The starting design was an antibody Fv modelled against a PF08876 domain protein from Coriobacteriales, with loops from both chains resting on the target's helices and adjoining loops.

Target sequence: MSRTEKEMQESRQVPLTDFYLPALRDIPDVGLLLEQTCRLINGYLDPLGSVRLTPSMISNYVKQDIIDRPIKKLYYRNHVCDLIFVAIAKTVLQLDDIRSLLELQRAQYTREVAYQSFIELFSAAIKGTESISIDEDSELRQLLCELVSCCANQIHLEQRIRFILDKQSQGESA

Starting design: VH: QVQLQQSGAELMKPGASVKISCKATGYNFIYSLREWVKQRPGHGLEWIGEIYPADGDTNYNEKFKGKATFTADTSSNTAYMQLSSLTSEDSAVYYCARINYYHPPTSSYWGQGTSVTVSS VL: DIKMTQSPSSMYASLGERVTITCKASQDTVSLLSWFQQKPGKSPKTLIYRADVLEDGVPSRFSGSGSGQDYSLTISSLEYEDMGIYYCLQLLFIPPTFGSGTKLEIK

Computed backbone of the complex, before any changes:
Amino acid sequence: MSRTEKEMQESRQVPLTDFYLPALRDIPDVGLLLEQTCRLINGYLDPLGSVRLTPSMISNYVKQDIIDRPIKKLYYRNHVCDLIFVAIAKTVLQLDDIRSLLELQRAQYTREVAYQSFIELFSAAIKGTESISIDEDSELRQLLCELVSCCANQIHLEQRIRFILDKQSQGESA
Amino acid sequence: QVQLQQSGAELMKPGASVKISCKATGYNFIYSLREWVKQRPGHGLEWIGEIYPADGDTNYNEKFKGKATFTADTSSNTAYMQLSSLTSEDSAVYYCARINYYHPPTSSYWGQGTSVTVSS
Amino acid sequence: DIKMTQSPSSMYASLGERVTITCKASQDTVSLLSWFQQKPGKSPKTLIYRADVLEDGVPSRFSGSGSGQDYSLTISSLEYEDMGIYYCLQLLFIPPTFGSGTKLEIK
């Protein structure tokens, strides 16, 4: 285990070792207003630090055809799962690339399969499980594995920085 | 180990304002919602609202708009709630909390409470 | 606002008795519901989140169940330390709303 990996493992007393995202069927499908949708998604993402959406970001993704339009101003399960993907992918990708990636996934998989695969891959990456098998023939799956690794690294780096700064602030306040 | 430490009890005159503090230790303050809850005898618990310290974004229960104002100081890991134009109906115990509906136990914490008494 | 109707408002029970407290939401809250215990002079303490997931450090005699609009908290065998007031809280809709509370006393 490298020194960097050991330091990350020691910092895992942060909640990310227990992090997980909702399975598709556990996501509400009752129709939520924009503000309610935003609060729900941010609750799911909460342990990831600055990974967060605003209502204006969600509206922008609709305008740019990154996610489907709400139905009579209501957001449903499929909107929520796509927004979770966008919020995490946005840590390392530009919106145009995120749109293209979503389109590639929809061409090959149902939303259910694509979302469940994504949250399994991301969960492994954010928890620091290094052995993600890439024996998969699918180029898209290999791309998704690389994406979630980059997102997890960015998130861990931010949390490491916050941990260091919090220690300095508490020492100065003492 | 997460701890939320609130400021002490306040005895206030009607019409005054009071500011309650909530200092967080043991977790990432800047990226965690801080929720505020009112408890008055005979009226149970009421959610007042919340603040996200990183950007100062707030959500207020409509019932408390104009009464409560939230701020946060990221350099001291402290959230604040100010109550304005105090009346006897504002006499209560006020909690800061992190109430997470989804993630496991490391993210649901309550402060010890701050008693505010408004007397003429 | 989502109304949370909690029953009973108060109750007496014997040590070792099975106790059930119910909470009915005015709309489907999709199991985004928590249960809290508050002992006299203390802050609320989370017992259950997501309707049926036990918080760490909470005794296994506590359990939650339900979905949609109807939820229950059960204490399988009542102990003296379980006296207090129990609240449900829905967390799906803004504003989050609490039940009116159930005061549990031992005979």

Residues were numbered sequentially along each chain. Heavy-chain Tyr101, Tyr102 and His103 of CDR-H3 lay along the target's Arg39–Asp46 helical stretch and reached its Phe19 and Tyr20. Heavy-chain Glu35 and Glu50 formed salt bridges with target Arg39, as did heavy-chain Arg98 with target Asp46, while CDR-L3 met target Leu32, Gln36 and Arg39. All structures and binding outcomes were computed, and none was measured.

The first design combined heavy-chain Tyr52→Arg and Arg98→Asn with light-chain Phe93→Leu, and its predicted affinity fell far below that of the start. In the heavy chain, Tyr52 had hydrogen-bonded to the target's Gly49 backbone and leaned against its Arg52, and Arg98 had paired with its Asp46. Light-chain Phe93 had covered target Gln36. The variant could not be placed reliably. Charge repulsion and a lost salt bridge were plausible causes, but no mutation was tested separately.

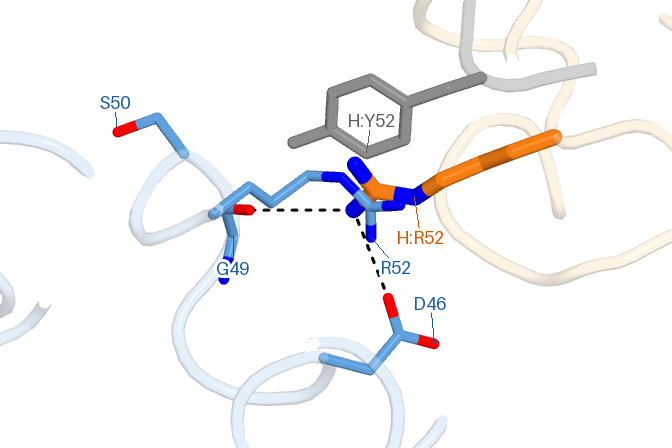
Heavy-chain Tyr52→Arg, with the old side chain gray, the new one orange, and target Asp46, Gly49, Ser50 and Arg52 blue. Here and below, any dashes link polar atoms that lie close in one sampled model; the text counts only contacts that most of the models share.

When light-chain Leu92→Arg was applied to the start, binding was predicted to weaken greatly. This CDR-L3 leucine had made a hydrophobic contact with target Leu32, and the variant had no dependable binding mode. A long, charged side chain probably suited that surface poorly.

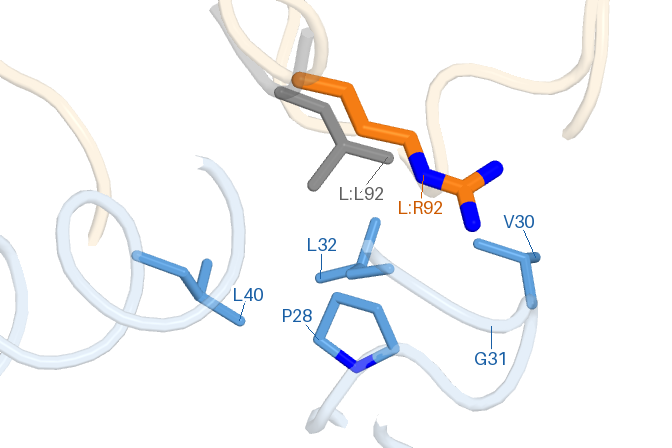
Light-chain Leu92→Arg, overlaid on the earlier pose, near target Pro28, Leu32 and Leu40.

Per the model, light-chain Leu92→Ser severely impaired recognition of the target. Again the complex was uncertain. Since small, neutral serine also failed, removal of leucine's nonpolar bulk offered a better explanation than charge alone.

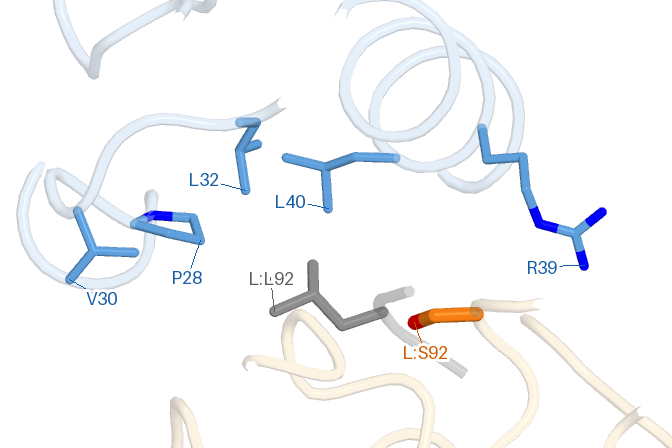
Light-chain Leu92→Ser beside target Leu32, Arg39 and Leu40.

Heavy-chain Tyr31→Val was computed to be roughly binding-neutral. The CDR-H1 tyrosine had lain against target Gly49, Ser50, Glu158 and Arg162, hydrogen-bonding to Glu158, whereas valine only grazed Gly49. Heavy-chain Tyr52 also lost its hydrogen bond, but a new salt bridge between heavy-chain Asp55 and target Arg52 may have compensated. The start remained the current lead.

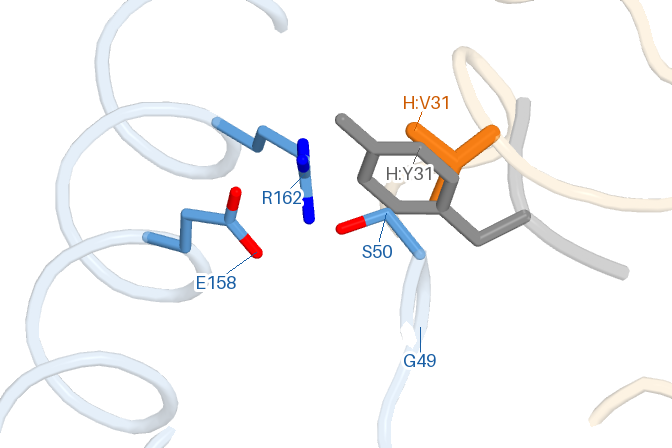
Heavy-chain Tyr31→Val among target Gly49, Ser50, Glu158 and Arg162.

With heavy-chain Tyr31→Arg and His103→Leu plus light-chain Ile94→Arg, modelled affinity sank far below the current lead's. No trustworthy pose emerged. The arginines replaced residues that had touched target Arg162 and Arg39, respectively, inviting repulsion, and leucine could not reproduce histidine's hydrogen bond to the target Tyr44 backbone. Any of these could have contributed.

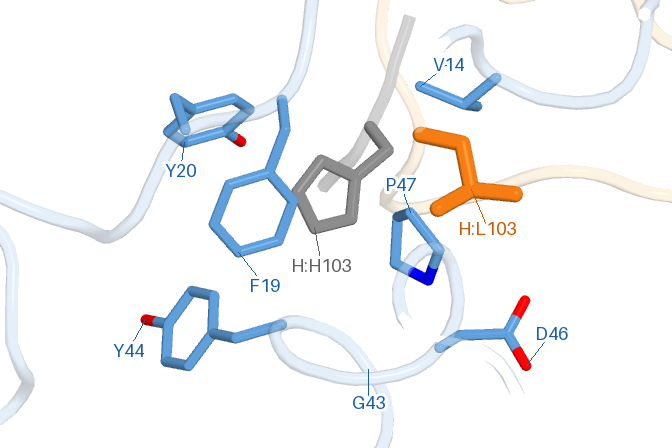
Heavy-chain His103→Leu near target Phe19, Tyr44 and Pro47.

In the next design, light-chain Arg50→Met sharply lowered predicted binding. The CDR-L2 arginine had both rested on target Tyr20 and hydrogen-bonded to it. Methionine offers a long side chain without arginine's hydrogen-bond donors, suggesting that the polar contact mattered, although the variant's placement was unresolved.

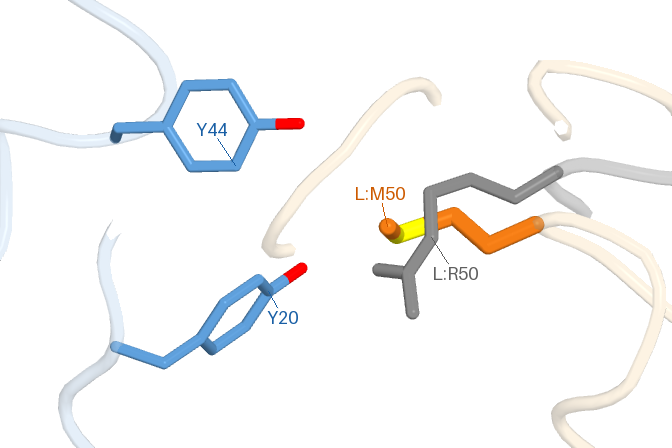
Light-chain Arg50→Met with target Tyr20 and Tyr44.

For heavy-chain His103→Gly, computed affinity was greatly diminished versus the current lead. Histidine had nestled among target Phe19, Tyr44 and Pro47, whereas glycine held no lasting contact. The binder shifted, bringing heavy-chain Pro105 onto target Leu16 and Pro47, but parting heavy-chain Tyr102 from target Tyr20 and Pro22, and heavy-chain Glu35 from target Arg39. A side chain here probably helped anchor the loop.

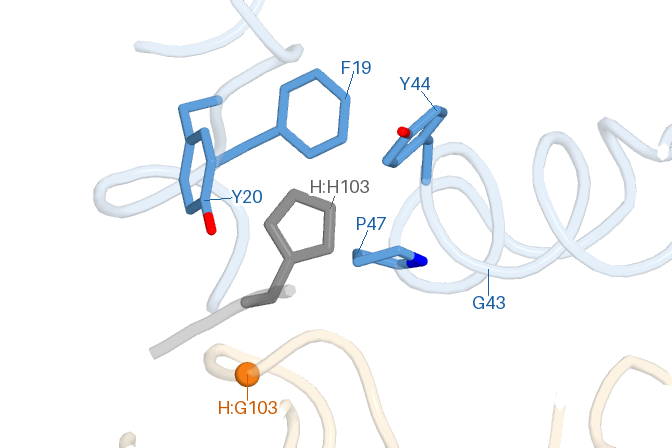
Heavy-chain His103→Gly beside target Phe19, Tyr20, Tyr44 and Pro47.

When light-chain Ile94→Thr was applied, binding was expected to persist almost unchanged. Isoleucine had pressed against target Glu35 and Arg39, while the smaller threonine merely brushed them and Gln36. That packing apparently contributed little, and the mutation was not carried forward.

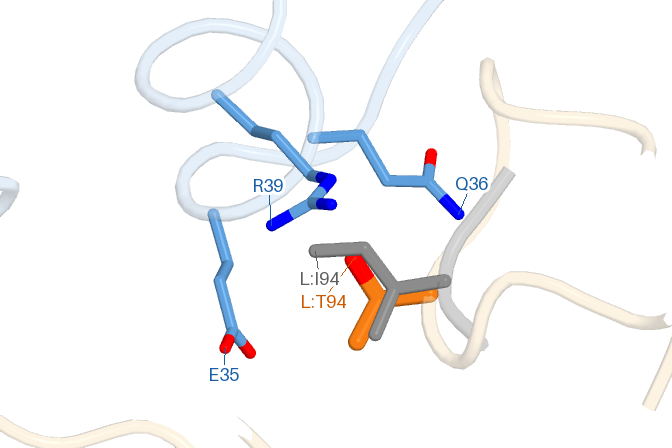
Light-chain Ile94→Thr facing target Glu35, Gln36 and Arg39.

Per the model, heavy-chain His103→Asn enhanced recognition of the target. Asparagine gave up target Phe19, but kept the packing against Tyr44 and Pro47 and the hydrogen bond to the Tyr44 backbone. It added a hydrogen bond to the target Tyr20 backbone, while its own backbone bonded to that of target Gly43. Its compact amide, both donor and acceptor, appeared to suit these backbone groups. Elsewhere, heavy-chain Pro105 settled against target Asp46 and Pro47, heavy-chain Glu35 lost its salt bridge, and light-chain Leu92 left target Leu32 and lay against Gln36. This design became the current lead.

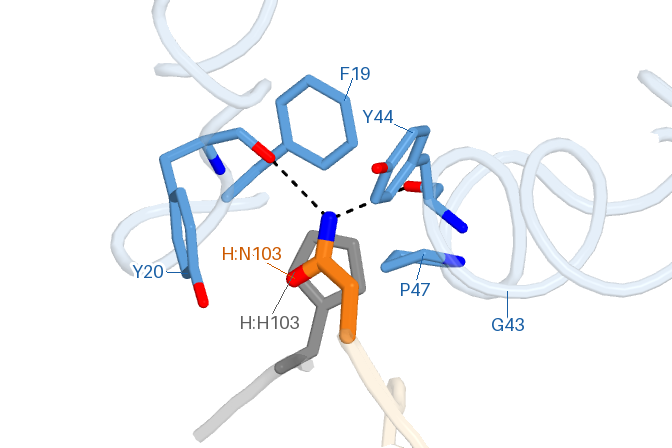
Heavy-chain His103→Asn among target Tyr20, Gly43, Tyr44 and Pro47.

Adding heavy-chain Leu33→Ser and Pro105→Tyr with light-chain Leu92→Phe was a large predicted loss for binding. Heavy-chain Leu33 had only skimmed target Arg52, whereas the other two residues had sat directly against the target. Aromatic rings may have crowded those sites, but without a reliable pose or single mutants the cause remained open.

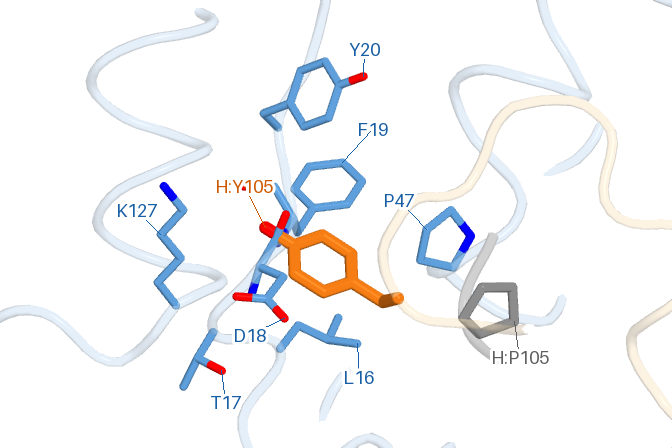
Heavy-chain Pro105→Tyr, overlaid on the earlier pose, near target Leu16, Phe19 and Pro47.

In the design with heavy-chain Ser32→Lys and Pro105→Ser plus light-chain Phe93→Gln, predicted affinity rose above the current lead's. Heavy-chain Ser32 had made no consistent contact, but lysine reached target Asp46, forming a salt bridge and a hydrogen bond to its backbone. Heavy-chain Ser105 kept proline's packing against target Pro47, though not Asp46. Light-chain Gln93 stayed against target Gln36 and added a hydrogen bond unavailable to phenylalanine. Heavy-chain Asp57 also paired with target Arg52, and the heavy-chain Asn28 backbone bonded to target Asp166. The richer polar network probably explained the gain, though no single mutation could be credited. All three were carried forward.

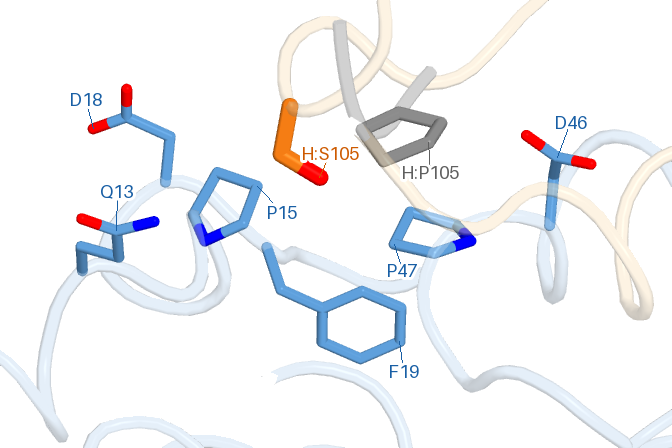
Heavy-chain Pro105→Ser near target Pro15, Phe19, Asp46 and Pro47.

On this background, heavy-chain Asn28→Ser and Asn103→Gly with light-chain Leu91→His greatly lowered modelled binding. Heavy-chain Ser28 exchanged contact with target Arg162 for a further hydrogen bond to Asp166. However, heavy-chain Gly103 lost asparagine's bonds to the target backbone, and both light-chain His91 and heavy-chain Tyr101 lacked the earlier hydrogen bonds to target Arg39. The result echoed the previous glycine design, although the other mutations may have contributed.

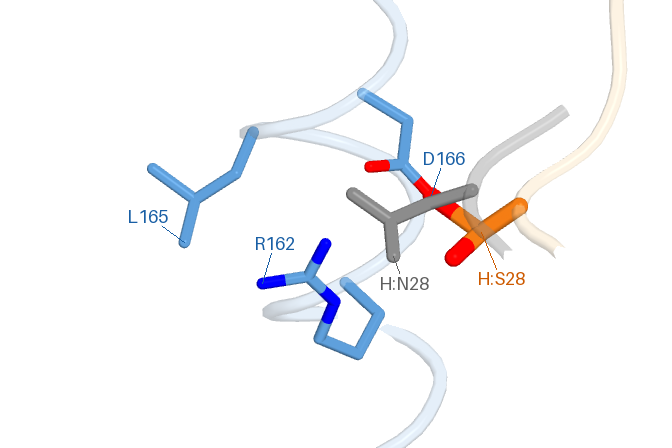
Heavy-chain Asn28→Ser beside target Arg162, Leu165 and Asp166.

For heavy-chain Asn100→Pro, predicted affinity was diminished versus the current lead. Both residues made only glancing contact with target Asp46, so the effect was probably indirect, with proline constraining the CDR-H3 backbone. Despite new packing against target Pro22 and Phe19, heavy-chain Lys32 lost its salt bridge, and heavy-chain Asn28 and light-chain Gln93 lost their hydrogen bonds.

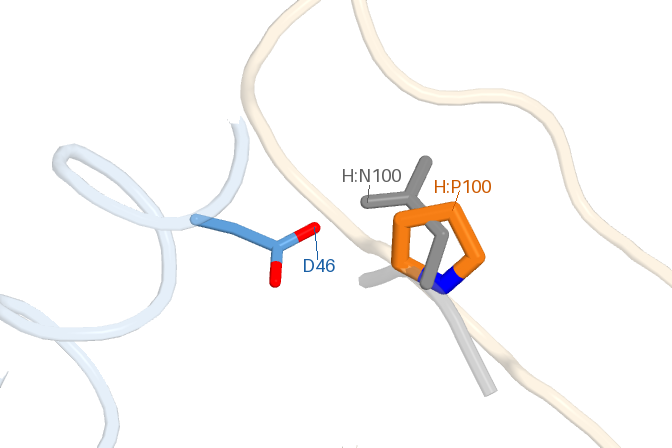
Heavy-chain Asn100→Pro next to target Asp46.

When heavy-chain Asn28→Ser and Asn103→His were applied with light-chain Gln93→Phe, binding was expected to weaken. Heavy-chain Ser28 gained a hydrogen bond to target Arg162. The restored histidine regained target Phe19 but lacked the bond to the Tyr20 backbone, and phenylalanine lay against target Leu32 instead of bonding to Gln36. This was consistent with a preference for the two amides, without isolating either.

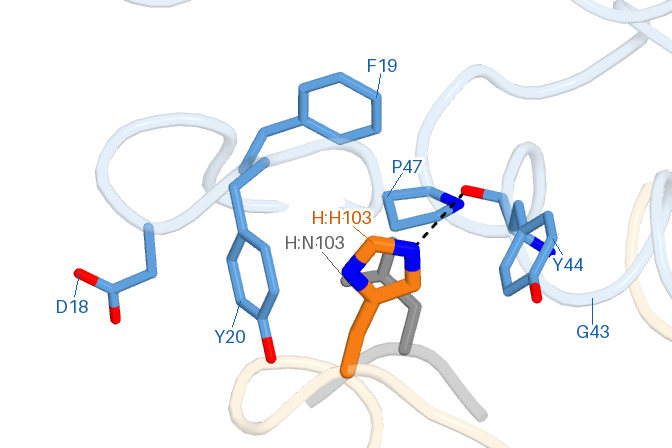
Heavy-chain Asn103→His among target Phe19, Tyr20, Tyr44 and Pro47.

The best design overall carried heavy-chain Ser32→Lys, His103→Asn and Pro105→Ser with light-chain Phe93→Gln. It was predicted to bind far better than the start, through a confidently modelled interface.

Final design: VH: QVQLQQSGAELMKPGASVKISCKATGYNFIYKLREWVKQRPGHGLEWIGEIYPADGDTNYNEKFKGKATFTADTSSNTAYMQLSSLTSEDSAVYYCARINYYNPSTSSYWGQGTSVTVSS VL: DIKMTQSPSSMYASLGERVTITCKASQDTVSLLSWFQQKPGKSPKTLIYRADVLEDGVPSRFSGSGSGQDYSLTISSLEYEDMGIYYCLQLLQIPPTFGSGTKLEIK

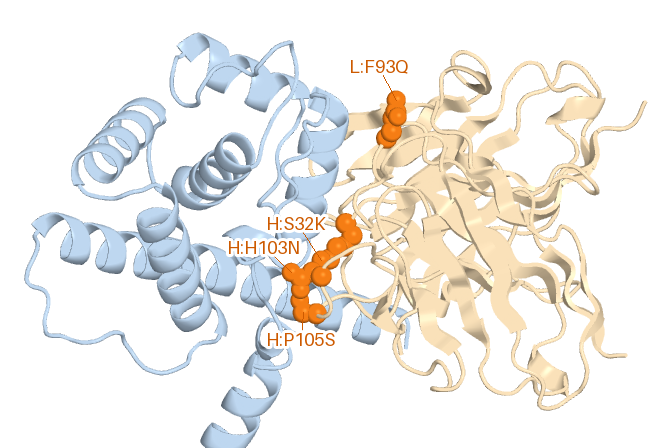
The final complex, with the target pale blue, the binder pale orange and the side chains that differ from the start as orange spheres.

The predictions favored a binder that met the target's Arg39–Pro47 stretch and Tyr20 with complementary charges and hydrogen bonds. The clearest preferences, each from single mutations, were a compact amide at heavy-chain 103, leucine at light-chain 92 and arginine at light-chain 50. Heavy-chain Lys32 facing target Asp46, a small heavy-chain Ser105 and light-chain Gln93 facing target Gln36 were favored as a set. Heavy-chain Glu50 and Arg98 supplied salt bridges, and heavy-chain Tyr52, Tyr101 and Tyr102 aromatic packing, though none was tested alone. Heavy-chain 31 and light-chain 94 tolerated smaller, uncharged residues. The predictions argued against glycine at heavy-chain 103, proline at heavy-chain 100, polar residues at light-chain 92, methionine at light-chain 50 and, less certainly, new arginines beside the target's own.